# Side-chain replacements in a nanobody against a bacterial four-helix bundle

The target, a bacterial four-helix bundle protein, presents a helical surface on which acidic and basic side chains lie among leucine, methionine and tryptophan. A binder has to cover the nonpolar groups without stranding nearby charges away from water or a partner.

Target sequence: MKRVYELDVYKLAESLSDMIWHDFDKWNKKVQYTVGYQIIRSSDSIAANIAEGYGRYTPADRKKFYLYSRGSLEETKTWLRKLIRRNVLSESTAKEYKTIIDKLGPKLNAFINSTKA

Starting nanobody: QVQLVESGGGLVQAGGSLRLSCAASGFTLDYRVVAWYRQAPGKEREWVAAIIMVAGITKYADSVKGRFTISRDNAKNTVYLQMNSLKPEDTAVYYCYVTKGGEYWGQGTQVTVSA

Co-folded model of the target and the binder:
């Protein structure tokens, strides 16, 4: 049985949160203390909820946390949209996030669907 | 026992080239964000380049675009910074940086570019 950190879905979630963590330091204080704080929390929750579900025994418990992970991904997308609208992220940076999210979303959905409640 | 070891620094004349290496041990780089930073004497540490390993996406500071190339060798668990057309203002200690739940830095390698 694979460890959680060997799962592709987990690696993609971690990569997304690491990208955000790295970019956070480049943002001004107003952004850091508002949307920046929120997006760090929501993006870290994507991988954290995968790991929590992976440690649960029953399929129903596991799936519940994987659904929370998907919710955290949607929240992260919302904060990214605000960063784009507020000109915090360049178009090229926005495309980089989109590239990772376009891989992560389908992997997470497949992971959820493979978990039979 | 996470360790990042930089190598490849040295003295070079303006217009020359160097290749820096960052070898990781104790963990794999294969899905991390790996970056190079540099710090000149009396200046703040500044970001130079990064690679998002899971997707192979590379990023560069404006001051080095077109001259520096970040790349990887996953089999050797190593990231490289190829530095071409070096200028005296590139003189700095270059640090490898990785996020892995926290921040990890190498000890740095000196690059000196003489006029």
């Amino acid at each position: 049985m694979k460890r959680v950190y060997e799962l592709d879905v987990y690696k993609l979630a971690e990569s997304l949160s690491d990208m955000i963590w790295h970019d956070f330091d480049k943002w001004n204080k107003k952004v850091q203390y508002t949307v920046g704080y929120q997006i760090i929390r929501s993006s870290d929750s994507i991988a954290a909820n995968i790991a929590e579900g992976y440690g649960r025994y029953t399929p129903a418990d596991r799936k519940k946390f994987y659904l929370y992970s998907r919710g955290s991904l949607e929240e992260t997308k919302t904060w990214l949209r605000k960063l784009i609208r507020r000109n915090v992220l360049s178009e090229s940076t926005a495309k980089e996030y989109k590239t990772i999210i376009d891989k992560l979303g389908p992997k997470l959905n497949a992971f959820i669907n493979s978990t039979k409640a | 026992q996470v360790q990042l070891v930089e190598s490849g620094g040295g003295l070079v004349q303006a217009g020359g080239s160097l290749r820096l290496s960052c070898a990781a041990s104790g963990f794999t780089l294969d899905y991390r964000v790996v970056a190079w930073y540099r710090q000149a004497p009396g200046k703040e540490r500044e970001w130079v380049a990064a690679i998002i390993m899971v997707a192979g996406i590379t990023k560069y500071a404006d001051s080095v675009k077109g001259r520096f190339t970040i790349s990887r060798d996953n089999a050797k668990n190593t990231v490289y910074l190829q530095m071409n057309s070096l200028k005296p203002e590139d003189t700095a200690v270059y640090y490898c940086y990785v996020t892995k739940g926290g921040e990890y830095w190498g000890q740095g390698t000196q690059v000196t570019v003489s006029a």

All structures and binding effects described here are computational predictions, not measurements. Residues are numbered sequentially along each chain, without an antibody numbering scheme.

Initially, the binder's CDR1 loop lies along target Lys11, Glu14, Asp18 and Met19. CDR2 extends from target Leu12 to Glu96 and Thr99, while CDR3 meets target Trp21 and His22. Each step makes replacements in the parent, the best design so far, and they carry forward only if the variant becomes the new parent.

## Step 1: Y31H + T99G

Y31H + T99G outperforms the starting design by a large margin in silico and becomes the parent. In CDR1, His31 keeps the tyrosine's packing against target Lys11 and Glu14 and adds a hydrogen bond to Glu14. In CDR3, Gly99 trades threonine's packing on target Trp21 for a backbone hydrogen bond to it. Binder Val33, Ile52 and Tyr97 also gain contacts, which suggests that the smaller residues let the nanobody settle closer, although their contributions cannot be separated.

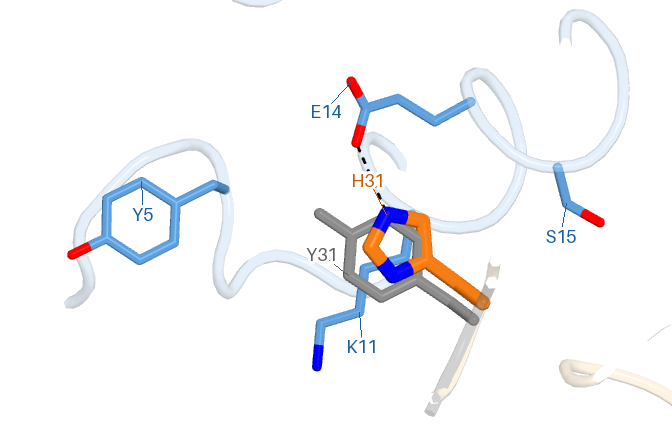
Y31H beside target Lys11 and Glu14, with the old side chain gray, the new one orange and target residues blue. Here and below, any dashes link polar atoms that lie close in one sampled model; some don't hold up in repeat predictions, and the text doesn't count them.

## Step 2: D30I + R32K + I57R

D30I + R32K + I57R is predicted to be very harmful, and no reliable complex emerges. In the parent, binder Asp30 pairs with target Lys11, binder Arg32 pairs with target Glu14 and Asp18, and binder Ile57 rests on target Glu96 and Thr99. Isoleucine cannot form the first salt bridge, and lysine may span two carboxylates less well than arginine.

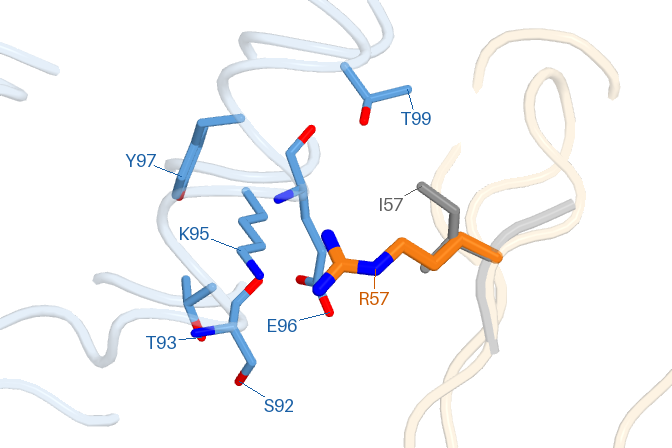
I57R near target Glu96 and Thr99, overlaid on the parent's pose.

## Step 3: I52K + G99E

With I52K + G99E, the modelled interaction gets much weaker and the binder's placement becomes uncertain. Ile52 of CDR2 normally lies against target Met19 and Glu96, and binder Gly99 sits by target Trp21. Both replacements bring charge next to nonpolar surface, where shedding water may be costly.

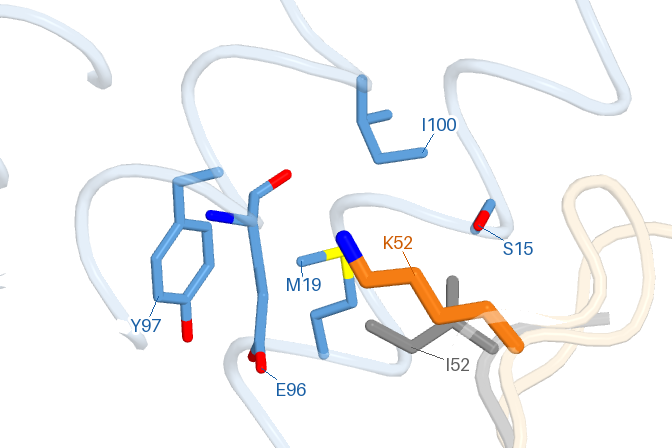
I52K near target Met19 and Glu96, overlaid on the parent's pose.

## Step 4: H31E + G102V

H31E + G102V underperforms severely in silico, with no dependable binding geometry. Glutamate at binder position 31 would face target Glu14, plausibly turning a hydrogen bond into repulsion. Gly102 of CDR3 only grazes target Trp21, so valine might instead act through loop shape.

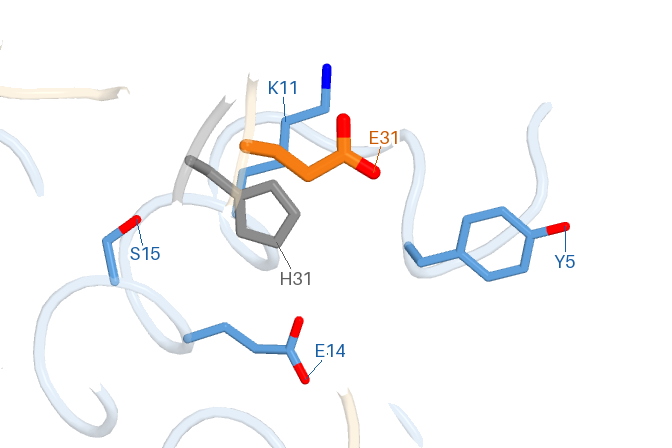
H31E with target Lys11, Glu14 and Ser15.

## Step 5: D30L + I52L

The D30L + I52L variant is predicted to bind far more weakly and cannot be placed with confidence. Leucine at binder position 30 has no charge to offer target Lys11. At binder position 52 it preserves nonpolar character but moves the side-chain branch, which may alter the fit against target Met19.

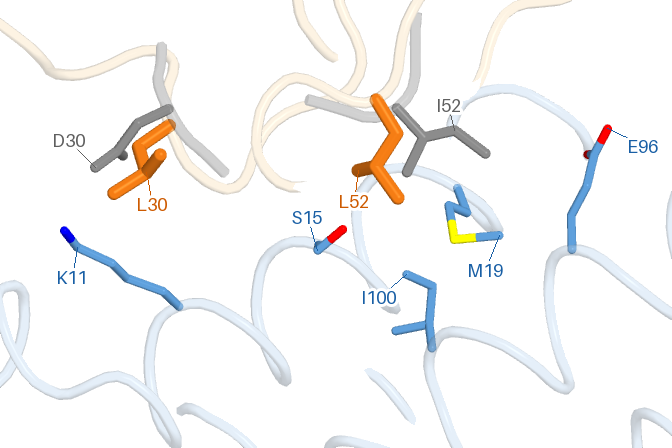
D30L + I52L near target Lys11, Met19 and Glu96, overlaid on the parent's pose.

## Step 6: V54Y + G99V

V54Y + G99V is expected to hurt. Where Val54 of CDR2 touches target Ser15, tyrosine reaches Asp8, Leu12 and Lys103, hydrogen bonding to Asp8. Binder Val99 packs against target Asp18 and Trp21 but lacks glycine's backbone bond. Despite gains elsewhere, binder Val33 loses its backbone bond to target Asp18, and binder His31 and Ile52 lose some packing, suggesting a less snug fit.

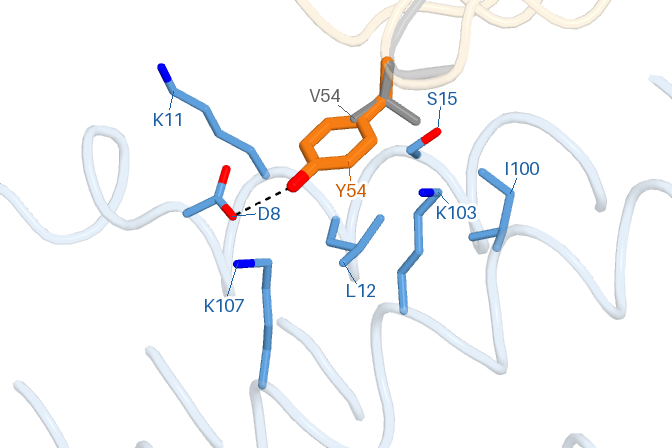
V54Y among target Asp8, Leu12, Ser15 and Lys103.

## Step 7: H31F + G99F

The modelled interaction weakens sharply with H31F + G99F, leaving no trustworthy pose. Phenylalanine cannot reproduce the hydrogen bond from binder His31 to target Glu14. A second ring at binder position 99 may crowd the backbone's approach to target Trp21.

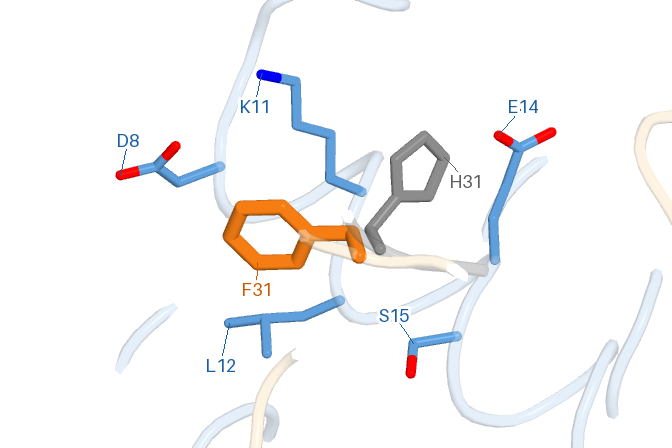
H31F next to target Lys11 and Glu14.

## Step 8: R32K + I52H

R32K + I52H falls far below the parent in silico and yields no convincing complex. Binder Lys32 retains the positive charge but lacks arginine's broad hydrogen-bonding group for target Glu14 and Asp18. Binder His52 would present a polar ring to target Met19. Either could account for the loss.

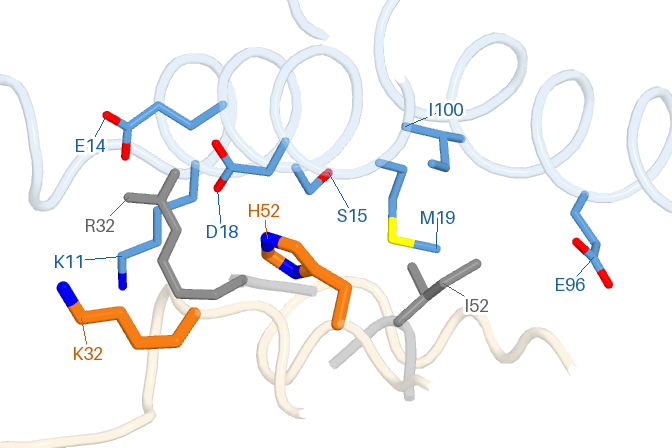
R32K + I52H with target Glu14, Asp18, Met19 and Glu96.

## Step 9: R32E + A55W + G99R

R32E + A55W + G99R is expected to hurt badly, and its binding mode is unresolved. Charge reversal at binder position 32 probably repels target Glu14 and Asp18. The other replacements add bulk where binder Ala55 just brushes target Ile100 and binder Gly99 bonds to target Trp21.

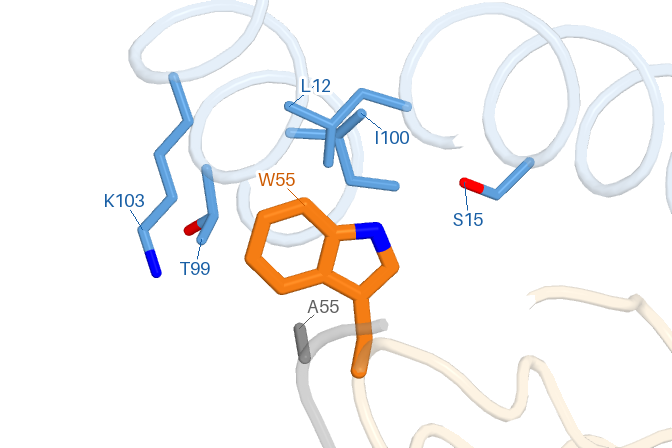
A55W near target Thr99, Ile100 and Lys103.

## Step 10: R32I + V54R

Predicted binding is much weaker for R32I + V54R, which has no well-defined pose. Binder Ile32 cannot form salt bridges with target Glu14 and Asp18. Binder Arg54 swaps a small contact with target Ser15 for a long cation that may sit poorly near target Leu12 and Lys103.

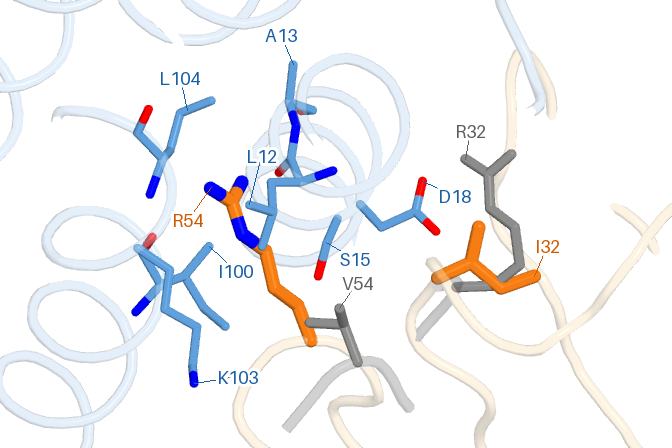
R32I + V54R near target Leu12, Ser15, Asp18 and Lys103, overlaid on the parent's pose.

## Step 11: I52V + G102P

I52V + G102P is predicted to be harmless but brings no clear gain, so the parent stays. Binder Val52 still covers target Met19, though it no longer reaches Glu96, and binder Pro102 makes no lasting contact. Target Trp21 loses its bond to binder Gly99 but gains packing from binder Lys100. Valine shares isoleucine's branching close to the backbone, which may explain why it is tolerated.

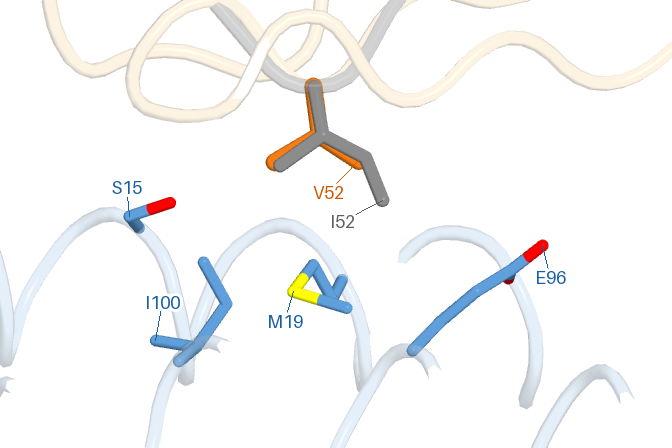
I52V beside target Met19 and Glu96.

## Step 12: R32E + G99I

R32E + G99I is predicted to be strongly harmful, with no credible docked arrangement. Binder Glu32 would confront the two target acids, Glu14 and Asp18, that arginine pairs with. Binder Ile99 may compound this by obstructing the backbone's access to target Trp21.

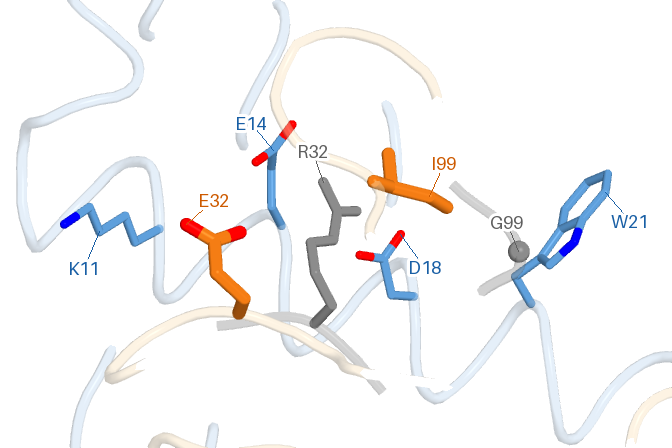
R32E + G99I with target Glu14, Asp18 and Trp21.

## Step 13: H31R + R32Y

H31R + R32Y greatly underperforms in silico and leaves the binder's orientation in doubt. The CDR1 cation moves from a position paired with target Glu14 and Asp18 to one that also borders target Lys11. Net charge is roughly conserved, so the location or shape of the charged group appears to matter.

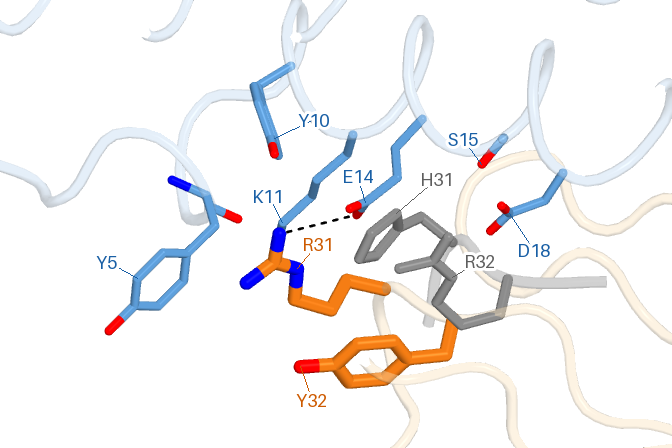
H31R + R32Y along target Lys11, Glu14 and Asp18.

## Step 14: V33L + V54L + G99I

The modelled interaction gets far weaker with V33L + V54L + G99I. Binder Leu33 still touches target Asp18 and His22 but loses valine's Met19 contact and backbone bond to Asp18. Binder Leu54 shifts from target Ser15 to Lys11 and Leu12, and binder Ile99 meets target Asp18 instead of bonding to Trp21. Binder Arg32 also loses its Asp18 salt bridge. Added bulk around this target aspartate seems to disrupt polar bonds that new contacts elsewhere do not make up for.

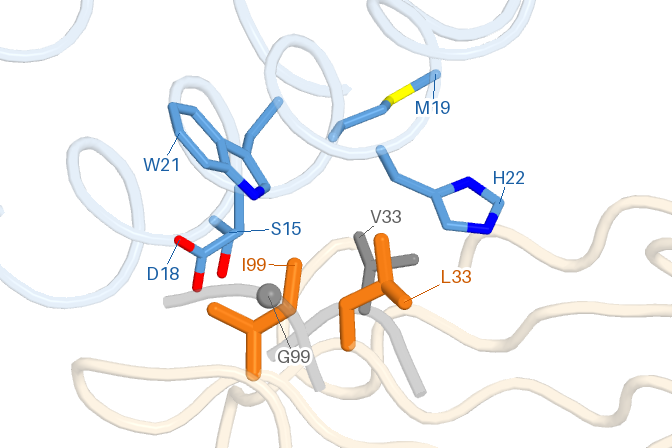
V33L + G99I around target Asp18, Met19, Trp21 and His22.

## Step 15: V33A + G99N

V33A + G99N is expected to hurt considerably, and the complex cannot be modelled reliably. Alanine would fill less of the space that binder Val33 occupies among target Asp18, Met19 and His22. Binder Asn99, though polar, may lack the compactness or flexibility that glycine offers beside target Trp21.

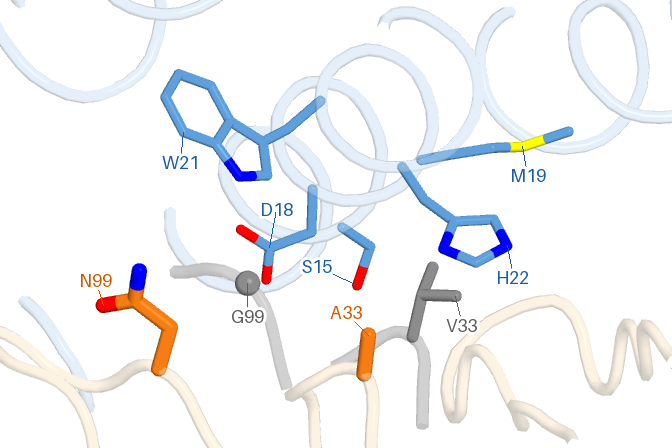
V33A + G99N near target Asp18, Met19, Trp21 and His22.

## Step 16: V54L + I57M + Y97K

The V54L + I57M + Y97K variant is predicted to bind more tightly and becomes the parent. Binder Leu54 adds target Leu12 to its Ser15 contact, and binder Met57 extends beyond target Glu96 and Thr99 to Ile100. In CDR3, Lys97 exchanges tyrosine's hydrogen bond to target Trp21 for a salt bridge with Asp25. Binder Ala50 gains a contact with target His22, while binder Gly99 loses its Trp21 bond. Wider nonpolar coverage and the new charge pair could both contribute. Because V54L also occurs in step 14, that loss more likely stems from the replacements accompanying it.

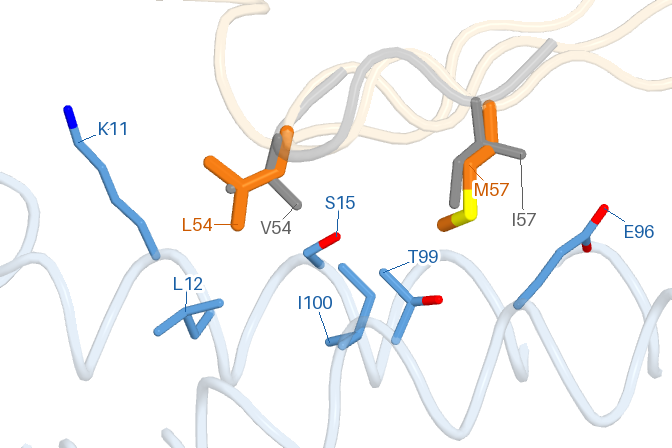
V54L + I57M against target Leu12, Ser15, Glu96, Thr99 and Ile100.

## Step 17: L54Y + G101S

L54Y + G101S performs about as well as the parent in silico and is not carried forward. Binder Tyr54 keeps the contact with target Leu12, leaves Ser15, reaches Ile100 and Lys103, and hydrogen bonds to Asp8. Binder position 101 remains without a stable contact. The extra reach brings no evident net benefit, but tyrosine's acceptance here points to G99V as the likelier liability in step 6.

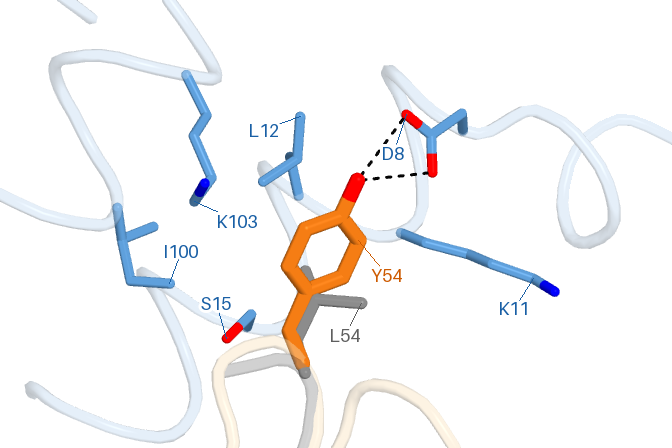
L54Y among target Asp8, Leu12, Ile100 and Lys103.

## Step 18: A50G + G101R

A50G + G101R is predicted to bind much more weakly, with no secure placement on the target. Glycine removes the methyl group that binder Ala50 sets against target His22 and may loosen the base of CDR2. Binder Gly101 has no persistent contact to lose, so the parent's contacts say little about the arginine.

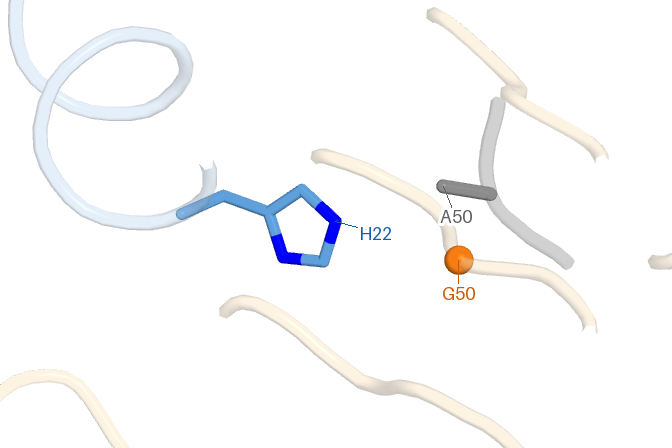
A50G beside target His22.

## Step 19: K100G + G101R

K100G + G101R is predicted to be helpful and becomes the parent. Binder Lys100 lies against target Ser17, Trp21 and Asp44, whereas Gly100 forms a backbone hydrogen bond to target Asp18. Binder Arg101, at a previously unengaged position, packs against target Trp21 and forms a salt bridge with Asp44. Binder His31 gains a backbone bond to target Ser15, and binder Glu103 is no longer close to the like-charged target Asp25. The contrast with step 18 suggests that arginine needs the room vacated by Lys100, that A50G is damaging, or both.

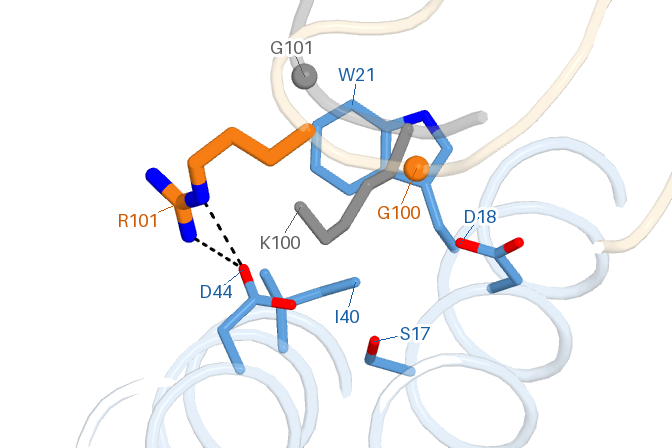
K100G + G101R with target Asp18, Trp21 and Asp44.

## The resulting design

The best design overall carries Y31H + V54L + I57M + Y97K + T99G + K100G + G101R. It far outperforms the starting nanobody in silico, and its interface is predicted with confidence. The salt bridge between binder Lys97 and target Asp25 is not among its final contacts.

Final sequence: QVQLVESGGGLVQAGGSLRLSCAASGFTLDHRVVAWYRQAPGKEREWVAAIIMLAGMTKYADSVKGRFTISRDNAKNTVYLQMNSLKPEDTAVYYCKVGGRGEYWGQGTQVTVSA

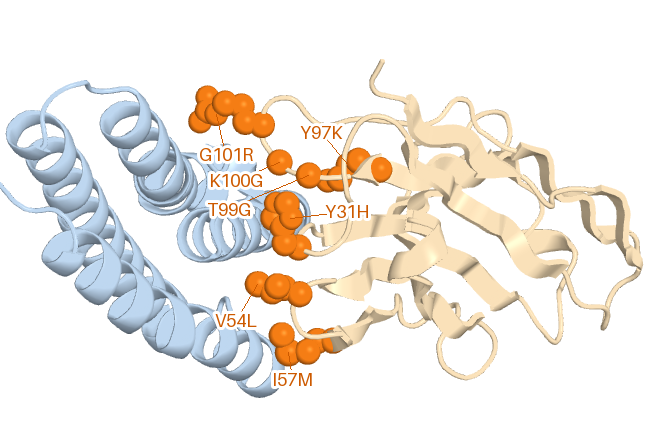
The final complex, with the target pale blue, the binder pale orange and side chains that differ from the start as orange spheres.

## What the predictions favor at this site

The predictions favor a CDR1 that matches the target's charges position by position: Asp30 for target Lys11, a hydrogen-bonding His31 for target Glu14, and Arg32 for target Asp18. Every variant that replaces one of these three fares much worse, even with lysine for arginine.

Around target Met19 and His22, they favor closely fitted nonpolar groups, namely binder Val33, Ala50 and isoleucine or valine at position 52, alongside framework Trp47. The rest of CDR2 accepts longer side chains, with Leu54 covering target Leu12 and Met57 lying on target Glu96 and Thr99. Binder Lys59 pairs with target Asp23 and Glu96, although no step tests it.

In CDR3, glycines at positions 99 and 100 appear to let the backbone approach the target, while Arg101 engages target Trp21 and Asp44 and Glu103 hydrogen bonds to Trp21.

The predictions argue against acids facing target Glu14 and Asp18, polar groups against target Met19, resizing binder Val33, and adding a side chain at binder position 99. Since every step combines replacements, these preferences are inferences from recurring patterns rather than isolated effects.